The most distinctive residue at this site was a tryptophan on the target, the one large aromatic ring beside a run of small alanines. The target was a mycothiol-dependent maleylpyruvate isomerase metal-binding domain-containing protein from an unclassified member of the Chloroflexota. The binder was a small helical protein.

Target sequence: MTALLERVAESWREFRGSVREDDLARVTSAGWRVRDLLAHVVGWEAETARRLAVFRHDGVQLEPLLPVDEFNSDSVSRYARLSATTLLDELDRTHRALVAEVGSLSDEQLRENGAWAAAIVAGNTFEHYAEHRQELPR
Starting binder sequence: MKRRERFREIFKRFFGKFGSKDYLLQYIRIYIRQLDFMLEDNSDNEDSPKFKRIKELRERLEELKEELEGKNYDPEEIVEFLLEVHEFVKEA

Modelled complex:
Amino acid sequence: MTALLERVAESWREFRGSVREDDLARVTSAGWRVRDLLAHVVGWEAETARRLAVFRHDGVQLEPLLPVDEFNSDSVSRYARLSATTLLDELDRTHRALVAEVGSLSDEQLRENGAWAAAIVAGNTFEHYAEHRQELPR
Amino acid sequence: MKRRERFREIFKRFFGKFGSKDYLLQYIRIYIRQLDFMLEDNSDNEDSPKFKRIKELRERLEELKEELEGKNYDPEEIVEFLLEVHEFVKEA
């Protein structure tokens, strides 16, 4: 699925390129600090990479995590004490790890079970960035 | 049939233990994404029964999503439909 990775890369360039280090403390329209928004993006991309690895290795489609708000709060807390620079480094590292996991899946694995793997990638990359695009400072 | 009943029992158990409309919403969102990929994969044959069926399932999931976000929804109806979608996407 080269088209999936191309769409992830294009949307990432747009999302990541709109993020300025100086803006991380600013509050979004949804009431989150930009850094907290980024922290929850890190959390979900790391979790997606973990789920893809389990799927690749064992063929297991892990159940949705609940409660979602608790997962998001845990992600924010995990990265709360990082400097802005270190948080951005972690964001970039986590995204590269997710891309690597997608690249490790065969085309068959990306399509099987109704394209489940592709669906969780989409929901946690380009669709996720689109959900938050209006919240980022210009 | 046996797999449908087993999945239904597993799904109902999760609803009862972790059961909230958030859990059902998570599944609805996941299946909508899967069906959207399947629509793309079948976009060259939009008149096919398969393409039309995918659209029907997707439209119904959107309706159920709206019902679930409201206060008056039928969890059993939603679970039954999610099972139908589950079986459809496994065969695709």

Everything said here about structure and binding, outcomes included, came from computer prediction, not from measurement.

That tryptophan was Trp116. Next to it lay the target's loop from Asn113 to Ala115 and a helix carrying Ala118, Ala119 and Ala122; a second loop ran from Glu63 to Pro67. The binder met them mostly with helix 2, from Tyr23 to Glu40, and Phe14 on helix 1 added a contact with the target's Glu63. This starting design was the first incumbent.

## Arginine at 34

With the incumbent as the baseline, arginine in place of the binder's Gln34 was predicted to lower affinity for the target sharply. Gln34, on helix 2, had hydrogen-bonded to the backbone of the target's Asn113 and Gly114 and rested against Trp116. The variant's pose could not be trusted, so arginine's contacts were unknown. Its added length and charge probably suited this spot poorly. Gln34 stayed.

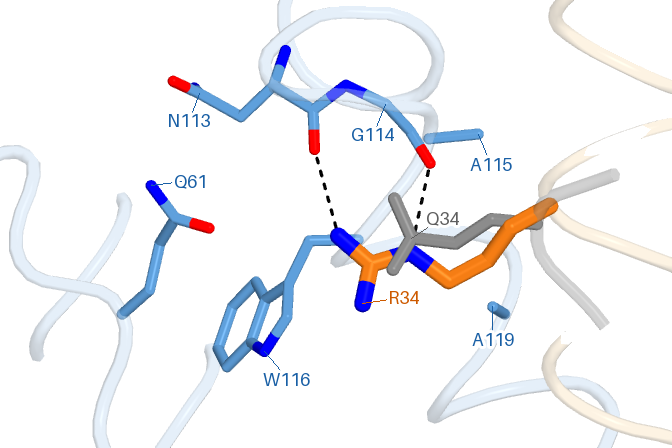
Close-up of arginine in place of Gln34, with the old side chain in gray, the new one in orange and target residues, including Asn113, Gly114 and Trp116, in blue. These views use one predicted model apiece and draw its polar contacts as dashes; the discussion ignores those that don't recur across predictions.

## Glycine at 26

Entry: glycine in place of the binder's Gln26, against the target. The prediction was a plain regression from the incumbent. Gln26, on helix 2, had lain against the target's Pro64 and Val68, and glycine made no lasting contact with either. The likely reason was simple: glycine has no side chain to reach them. Gln26 was kept.

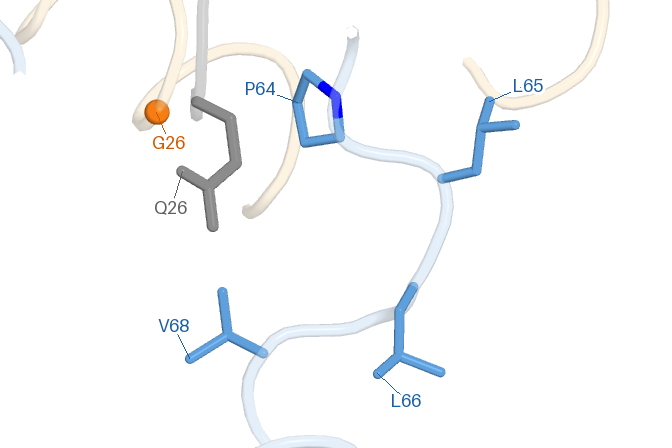
Close-up of glycine in place of Gln26, near the target's Pro64, Leu66 and Val68.

## Leucine at 38

Upon placing leucine in place of the binder's Met38, the complex was predicted to form about as readily as before. Met38, on helix 2, had only brushed the target's Gly114, and leucine lost even that. Elsewhere, the binder's Asp22 reached the target's Pro67 and the backbone of Val68, and Tyr23 hydrogen-bonded to the backbone of Leu65. Those gains brought no visible benefit. The incumbent stood.

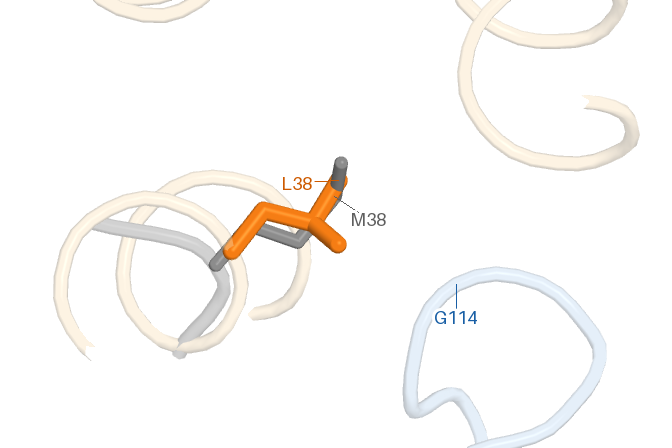
Close-up of leucine in place of Met38, near the target's Gly114.

## Tyrosine at 14, glutamate at 23

If tyrosine in place of Phe14 and glutamate in place of Tyr23 were introduced together in the binder, the predicted verdict was severe impairment. Phe14 had touched the target's Glu63; Tyr23 had hydrogen-bonded to Glu63 and covered Leu66. The new arrangement was not modelled reliably. Glutamate may have been repelled by the like charge of Glu63, but the two edits were not separated. Neither was carried forward.

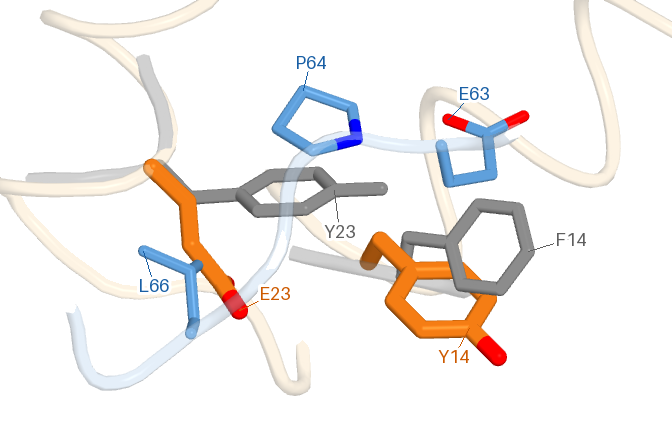
Close-up of tyrosine in place of Phe14 and glutamate in place of Tyr23, laid onto the earlier design's pose, near the target's Glu63, Pro64 and Leu66.

## Tryptophan at 30

With the incumbent as the baseline, tryptophan in place of the binder's Ile30 was predicted to lower affinity by a wide margin. Ile30, in the middle of helix 2, had made only light contact with the target's Pro64, Trp116 and Ala119. No dependable pose emerged for the variant. Tryptophan is much bulkier than isoleucine, and crowding was a reasonable suspicion. Ile30 remained.

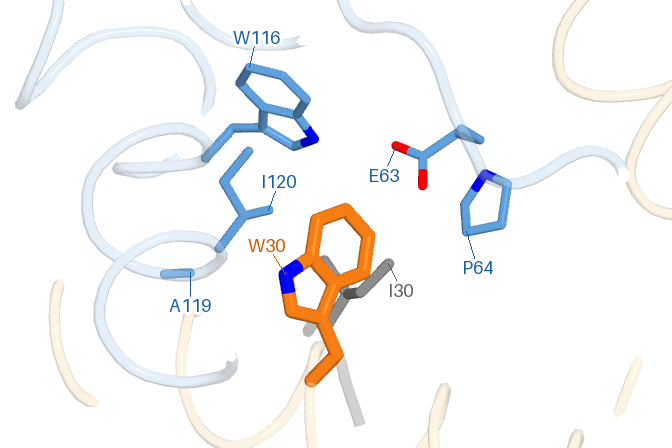
Close-up of tryptophan in place of Ile30, near the target's Pro64, Trp116 and Ala119.

## Glutamine at 23, tyrosine at 34

Entry: glutamine in place of Tyr23 with tyrosine in place of Gln34, binder against the target. The prediction was a large regression from the incumbent. The edits put at risk Tyr23's contacts with the target's Glu63 and Leu66, and Gln34's hydrogen bonds to the backbone of Asn113 and Gly114. The model was unsure of what replaced them. Tyrosine's bulk may have fitted badly at 34, though the pair left blame undivided. Both edits were dropped.

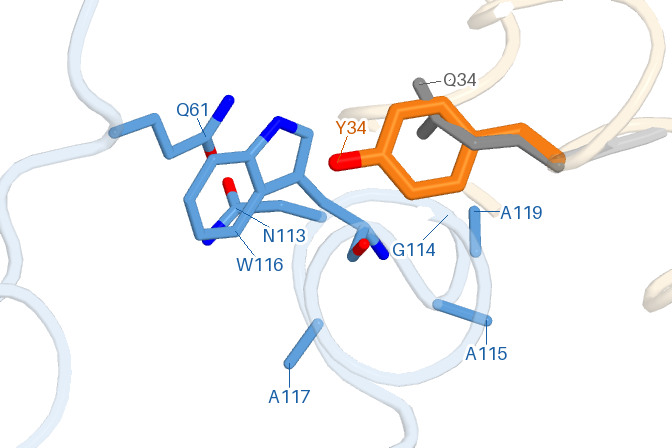
Close-up of tyrosine in place of Gln34, laid onto the earlier design's pose, near the target's Asn113, Gly114 and Trp116.

## Leucine at 23, arginine at 37

Upon placing leucine in place of Tyr23 and arginine in place of Phe37, the complex was predicted to form far less readily. The binder's Phe37, on helix 2, had been buried against the target's Leu4, Ala115, Ala118, Ala119 and Ala122. A charged arginine was probably a poor match for those nonpolar neighbors, but its placement was uncertain, and leucine's share was unknown. The incumbent was retained.

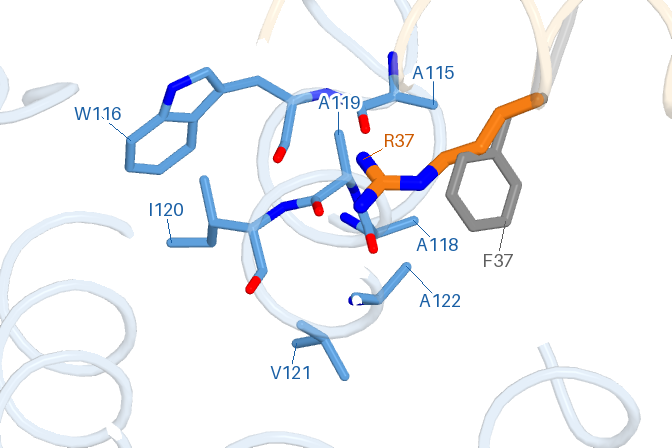
Close-up of arginine in place of Phe37, laid onto the earlier design's pose, near the target's Ala115, Ala118, Ala119 and Ala122.

## Histidine at 23, arginine at 34

If histidine in place of Tyr23 and arginine in place of Gln34 were introduced in the binder, the predicted verdict was severe impairment. Arginine at 34 had already done as badly alone, so it could account for the result; histidine's effect stayed hidden. Again the variant's contacts with the target could not be read with confidence. Tyr23 and Gln34 both stayed.

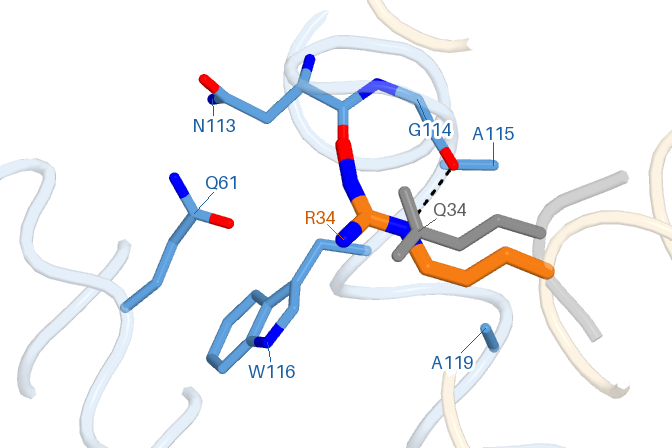
Close-up of arginine in place of Gln34, near the target's Asn113, Gly114 and Trp116.

## Arginine at 26

With the incumbent as the baseline, arginine in place of the binder's Gln26 was predicted to lower affinity greatly. The glutamine's contacts were with the target's Pro64 and Val68, both nonpolar. A longer, charged side chain probably sat poorly there, although the model offered no firm pose to confirm it. Gln26 was kept again.

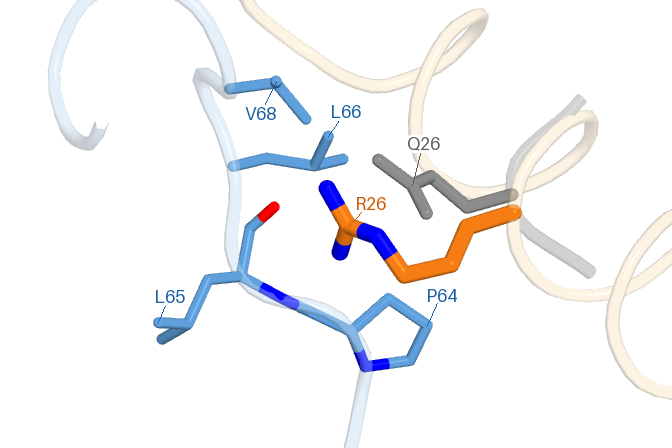
Close-up of arginine in place of Gln26, laid onto the earlier design's pose, near the target's Pro64, Leu66 and Val68.

## Asparagine at 40

Entry: asparagine in place of the binder's Glu40, against the target. The prediction was essentially no change from the incumbent. Glu40, near the end of helix 2, had formed a salt bridge with the target's Arg7. Asparagine carries no charge and made no steady contact, so the bridge seemed to have contributed little. The edit was not carried forward.

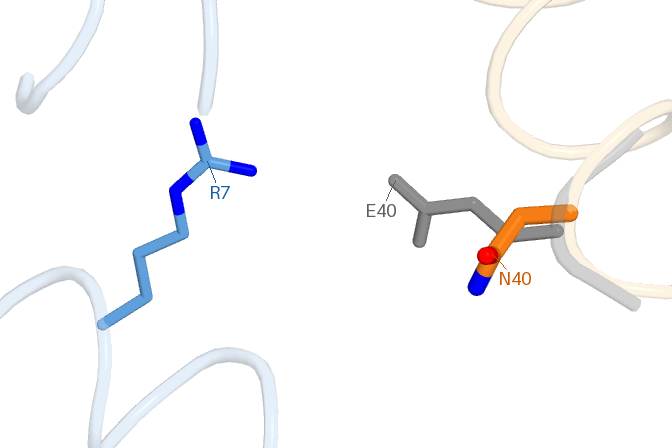
Close-up of asparagine in place of Glu40, near the target's Arg7.

## Methionine at 26

Upon placing methionine in place of the binder's Gln26, the complex was predicted to form much less readily. Methionine is close to glutamine in size but lacks its polar amide, which suggested that polarity mattered here as well as reach. How it met the target's Pro64 and Val68 was not resolved. The incumbent was unchanged.

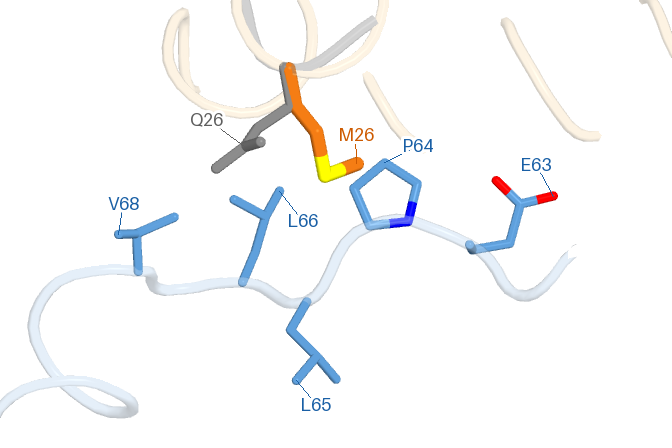
Close-up of methionine in place of Gln26, laid onto the earlier design's pose, near the target's Pro64, Leu66 and Val68.

## Isoleucine at 40, arginine at 90

If isoleucine in place of Glu40 and arginine in place of Lys90 were introduced in the binder, the predicted verdict was severe impairment. Glu40 had paired with the target's Arg7; Lys90, on helix 4, had only grazed Asn113. Losing the Arg7 bridge had cost nothing noticeable with asparagine, so that loss alone was an unlikely cause. The old contacts did not explain the size of the drop, and neither edit was kept.

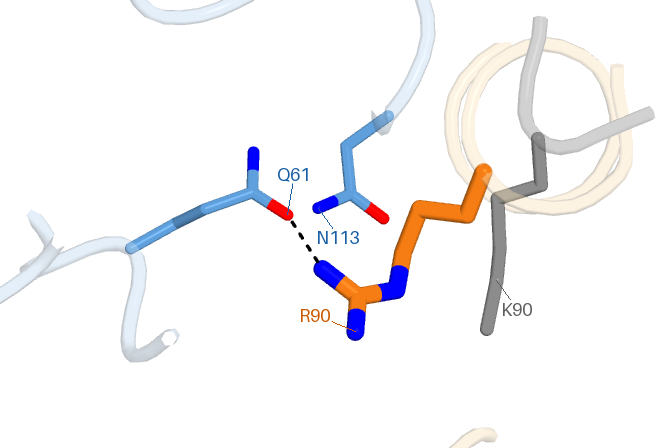
Close-up of arginine in place of Lys90, near the target's Gln61 and Asn113.

## Methionine at 37

With the incumbent as the baseline, methionine in place of the binder's Phe37 was predicted to lower affinity steeply. Phe37 had filled the space beside the target's Leu4 and its alanines. Methionine is nonpolar too, but it has no aromatic ring, and that was the likeliest deficit. The variant's own contacts were not reliably placed. Phe37 remained.

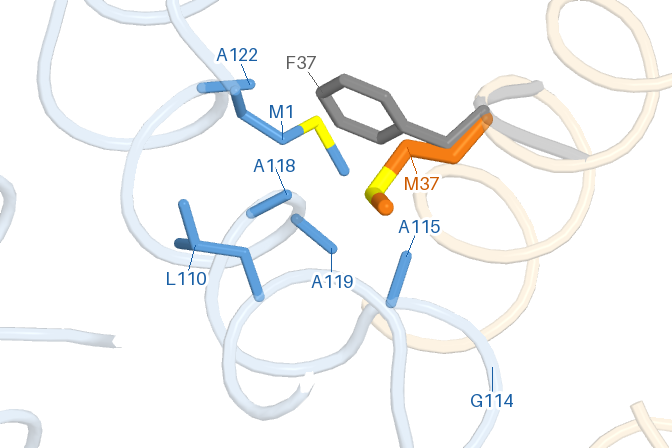
Close-up of methionine in place of Phe37, laid onto the earlier design's pose, near the target's Ala115, Ala118, Ala119 and Ala122.

## Isoleucine at 9, serine at 26

Entry: isoleucine in place of Glu9 with serine in place of Gln26, binder against the target. The prediction was roughly no change from the incumbent. Residue 9, on helix 1, had no lasting target contact before or after. Serine still touched the target's Pro64 but lost Val68, and the binder's Tyr27 lost its hydrogen bond to Glu63. Serine, small but polar, may have been tolerable, though the pairing left that open. Neither edit was adopted.

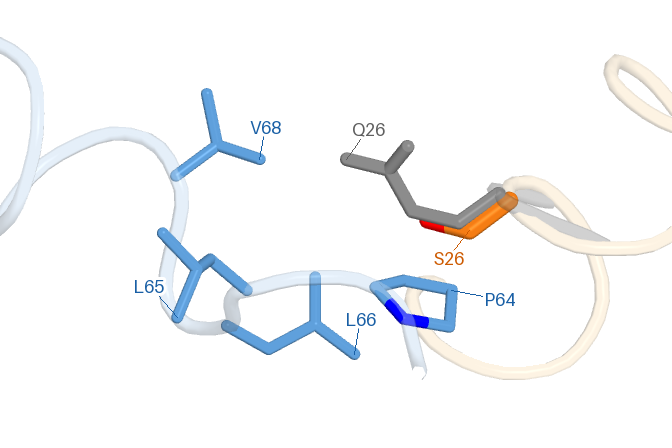
Close-up of serine in place of Gln26, near the target's Pro64, Leu66 and Val68.

## Alanine at 90

Upon placing alanine in place of the binder's Lys90, the complex was predicted to form more readily, a plain gain. The slight touch on the target's Asn113 disappeared. Asp22 now met Pro67 and the backbone of Val68, and Gln26 hydrogen-bonded to the backbone of Leu66, while Tyr27 lost its bond to Glu63. Similar Asp22 contacts had brought no gain with leucine at 38, so the contacts did not fully explain the result. Alanine at 90 was carried forward, making this variant the new incumbent.

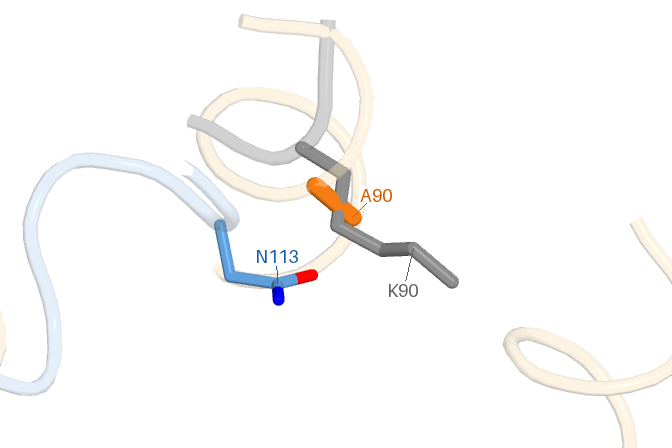
Close-up of alanine in place of Lys90, near the target's Asn113.

## Lysine at 3, phenylalanine at 33

If lysine in place of Arg3 and phenylalanine in place of Arg33 were introduced in the new incumbent, the predicted verdict was severe impairment. Arg3 had no steady target contact. Arg33, on helix 2, had formed a salt bridge with the target's Glu127 and lain against Ala119 and Gly123. Phenylalanine cannot form that bridge, a plausible reason, but the edits came together and the pose was doubtful. Both were left out.

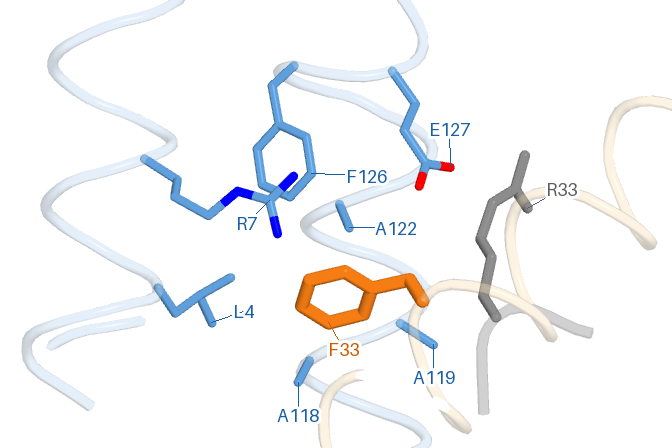
Close-up of phenylalanine in place of Arg33, near the target's Ala119, Ala122 and Glu127.

## Phenylalanine at 23, leucine at 34

With the incumbent as the baseline, phenylalanine in place of Tyr23 and leucine in place of Gln34 were together predicted to lower affinity severely. In this incumbent, the binder's Tyr23 rested on the target's Pro64, while Gln34 still held the backbone of Asn113 and Gly114. Leucine's side chain cannot hydrogen-bond, which probably hurt, but the pair was never split and its pose was unreliable. The incumbent held.

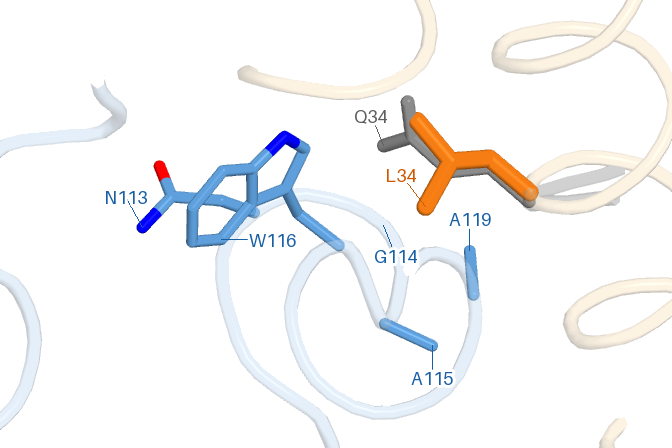
Close-up of leucine in place of Gln34, laid onto the earlier design's pose, near the target's Asn113, Gly114 and Trp116.

## Threonine at 2, leucine at 30

Entry: threonine in place of Lys2 with leucine in place of Ile30, binder against the target. The prediction was a plain improvement on the incumbent. Residue 2 had no steady target contact before or after. Leucine settled against the target's Trp116, which isoleucine had only skimmed, and the binder's Phe18 gained contact with Pro67. Leucine's shape may have suited the tryptophan better, but the credit belonged to the pair. Both edits were carried forward.

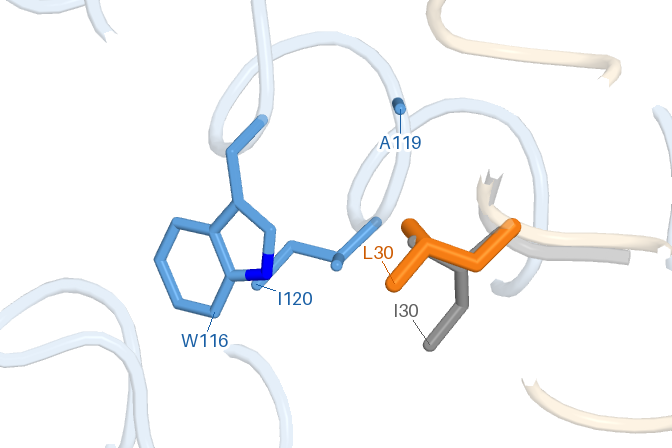
Close-up of leucine in place of Ile30, near the target's Trp116, Ala119 and Ile120.

## The final design

This last variant was the best of the run, with threonine at 2, leucine at 30 and alanine at 90. It was predicted to bind far better than the starting design, with a confidently modelled interface.

Final binder sequence: MTRRERFREIFKRFFGKFGSKDYLLQYIRLYIRQLDFMLEDNSDNEDSPKFKRIKELRERLEELKEELEGKNYDPEEIVEFLLEVHEFVAEA

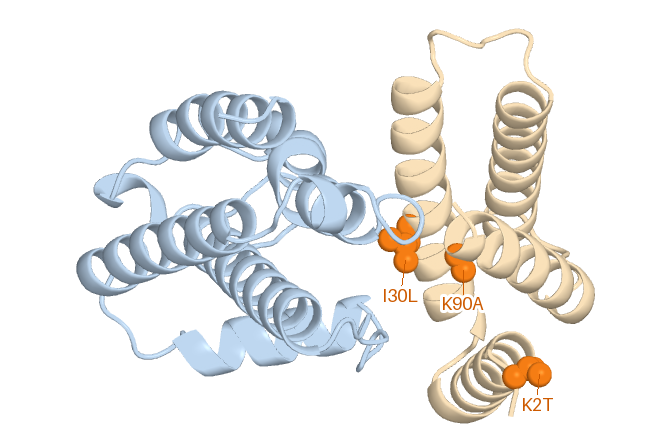
The whole final complex, with the target in pale blue, the binder in pale orange, and the side chains that differ from the start as orange spheres.

## What this target wanted

The predictions favored a binder whose helix 2 carried the interface. At 34 they favored glutamine, which bonded to the backbone of the target's Asn113 and Gly114 beside Trp116. Arginine failed there alone; tyrosine and leucine failed only in pairs. At 37 they favored phenylalanine against the target's alanines: methionine was not enough, and arginine fared badly in a pair.

At 26, a polar, uncharged side chain looked best. Glutamine served well and serine was tolerated alongside another edit, while glycine, methionine and arginine all lost ground. At 33, arginine facing the target's Glu127 was worth keeping, though its one replacement was tested in a pair. Tyr23 also looked worth keeping, but no edit there was ever tested alone.

At 30, leucine beside Trp116 was favored, with credit shared with threonine at 2, and tryptophan was to be avoided. At 90, small alanine beat lysine. The salt bridge to the target's Arg7 looked dispensable: asparagine at 40 cost nothing noticeable, and the final interface did without it.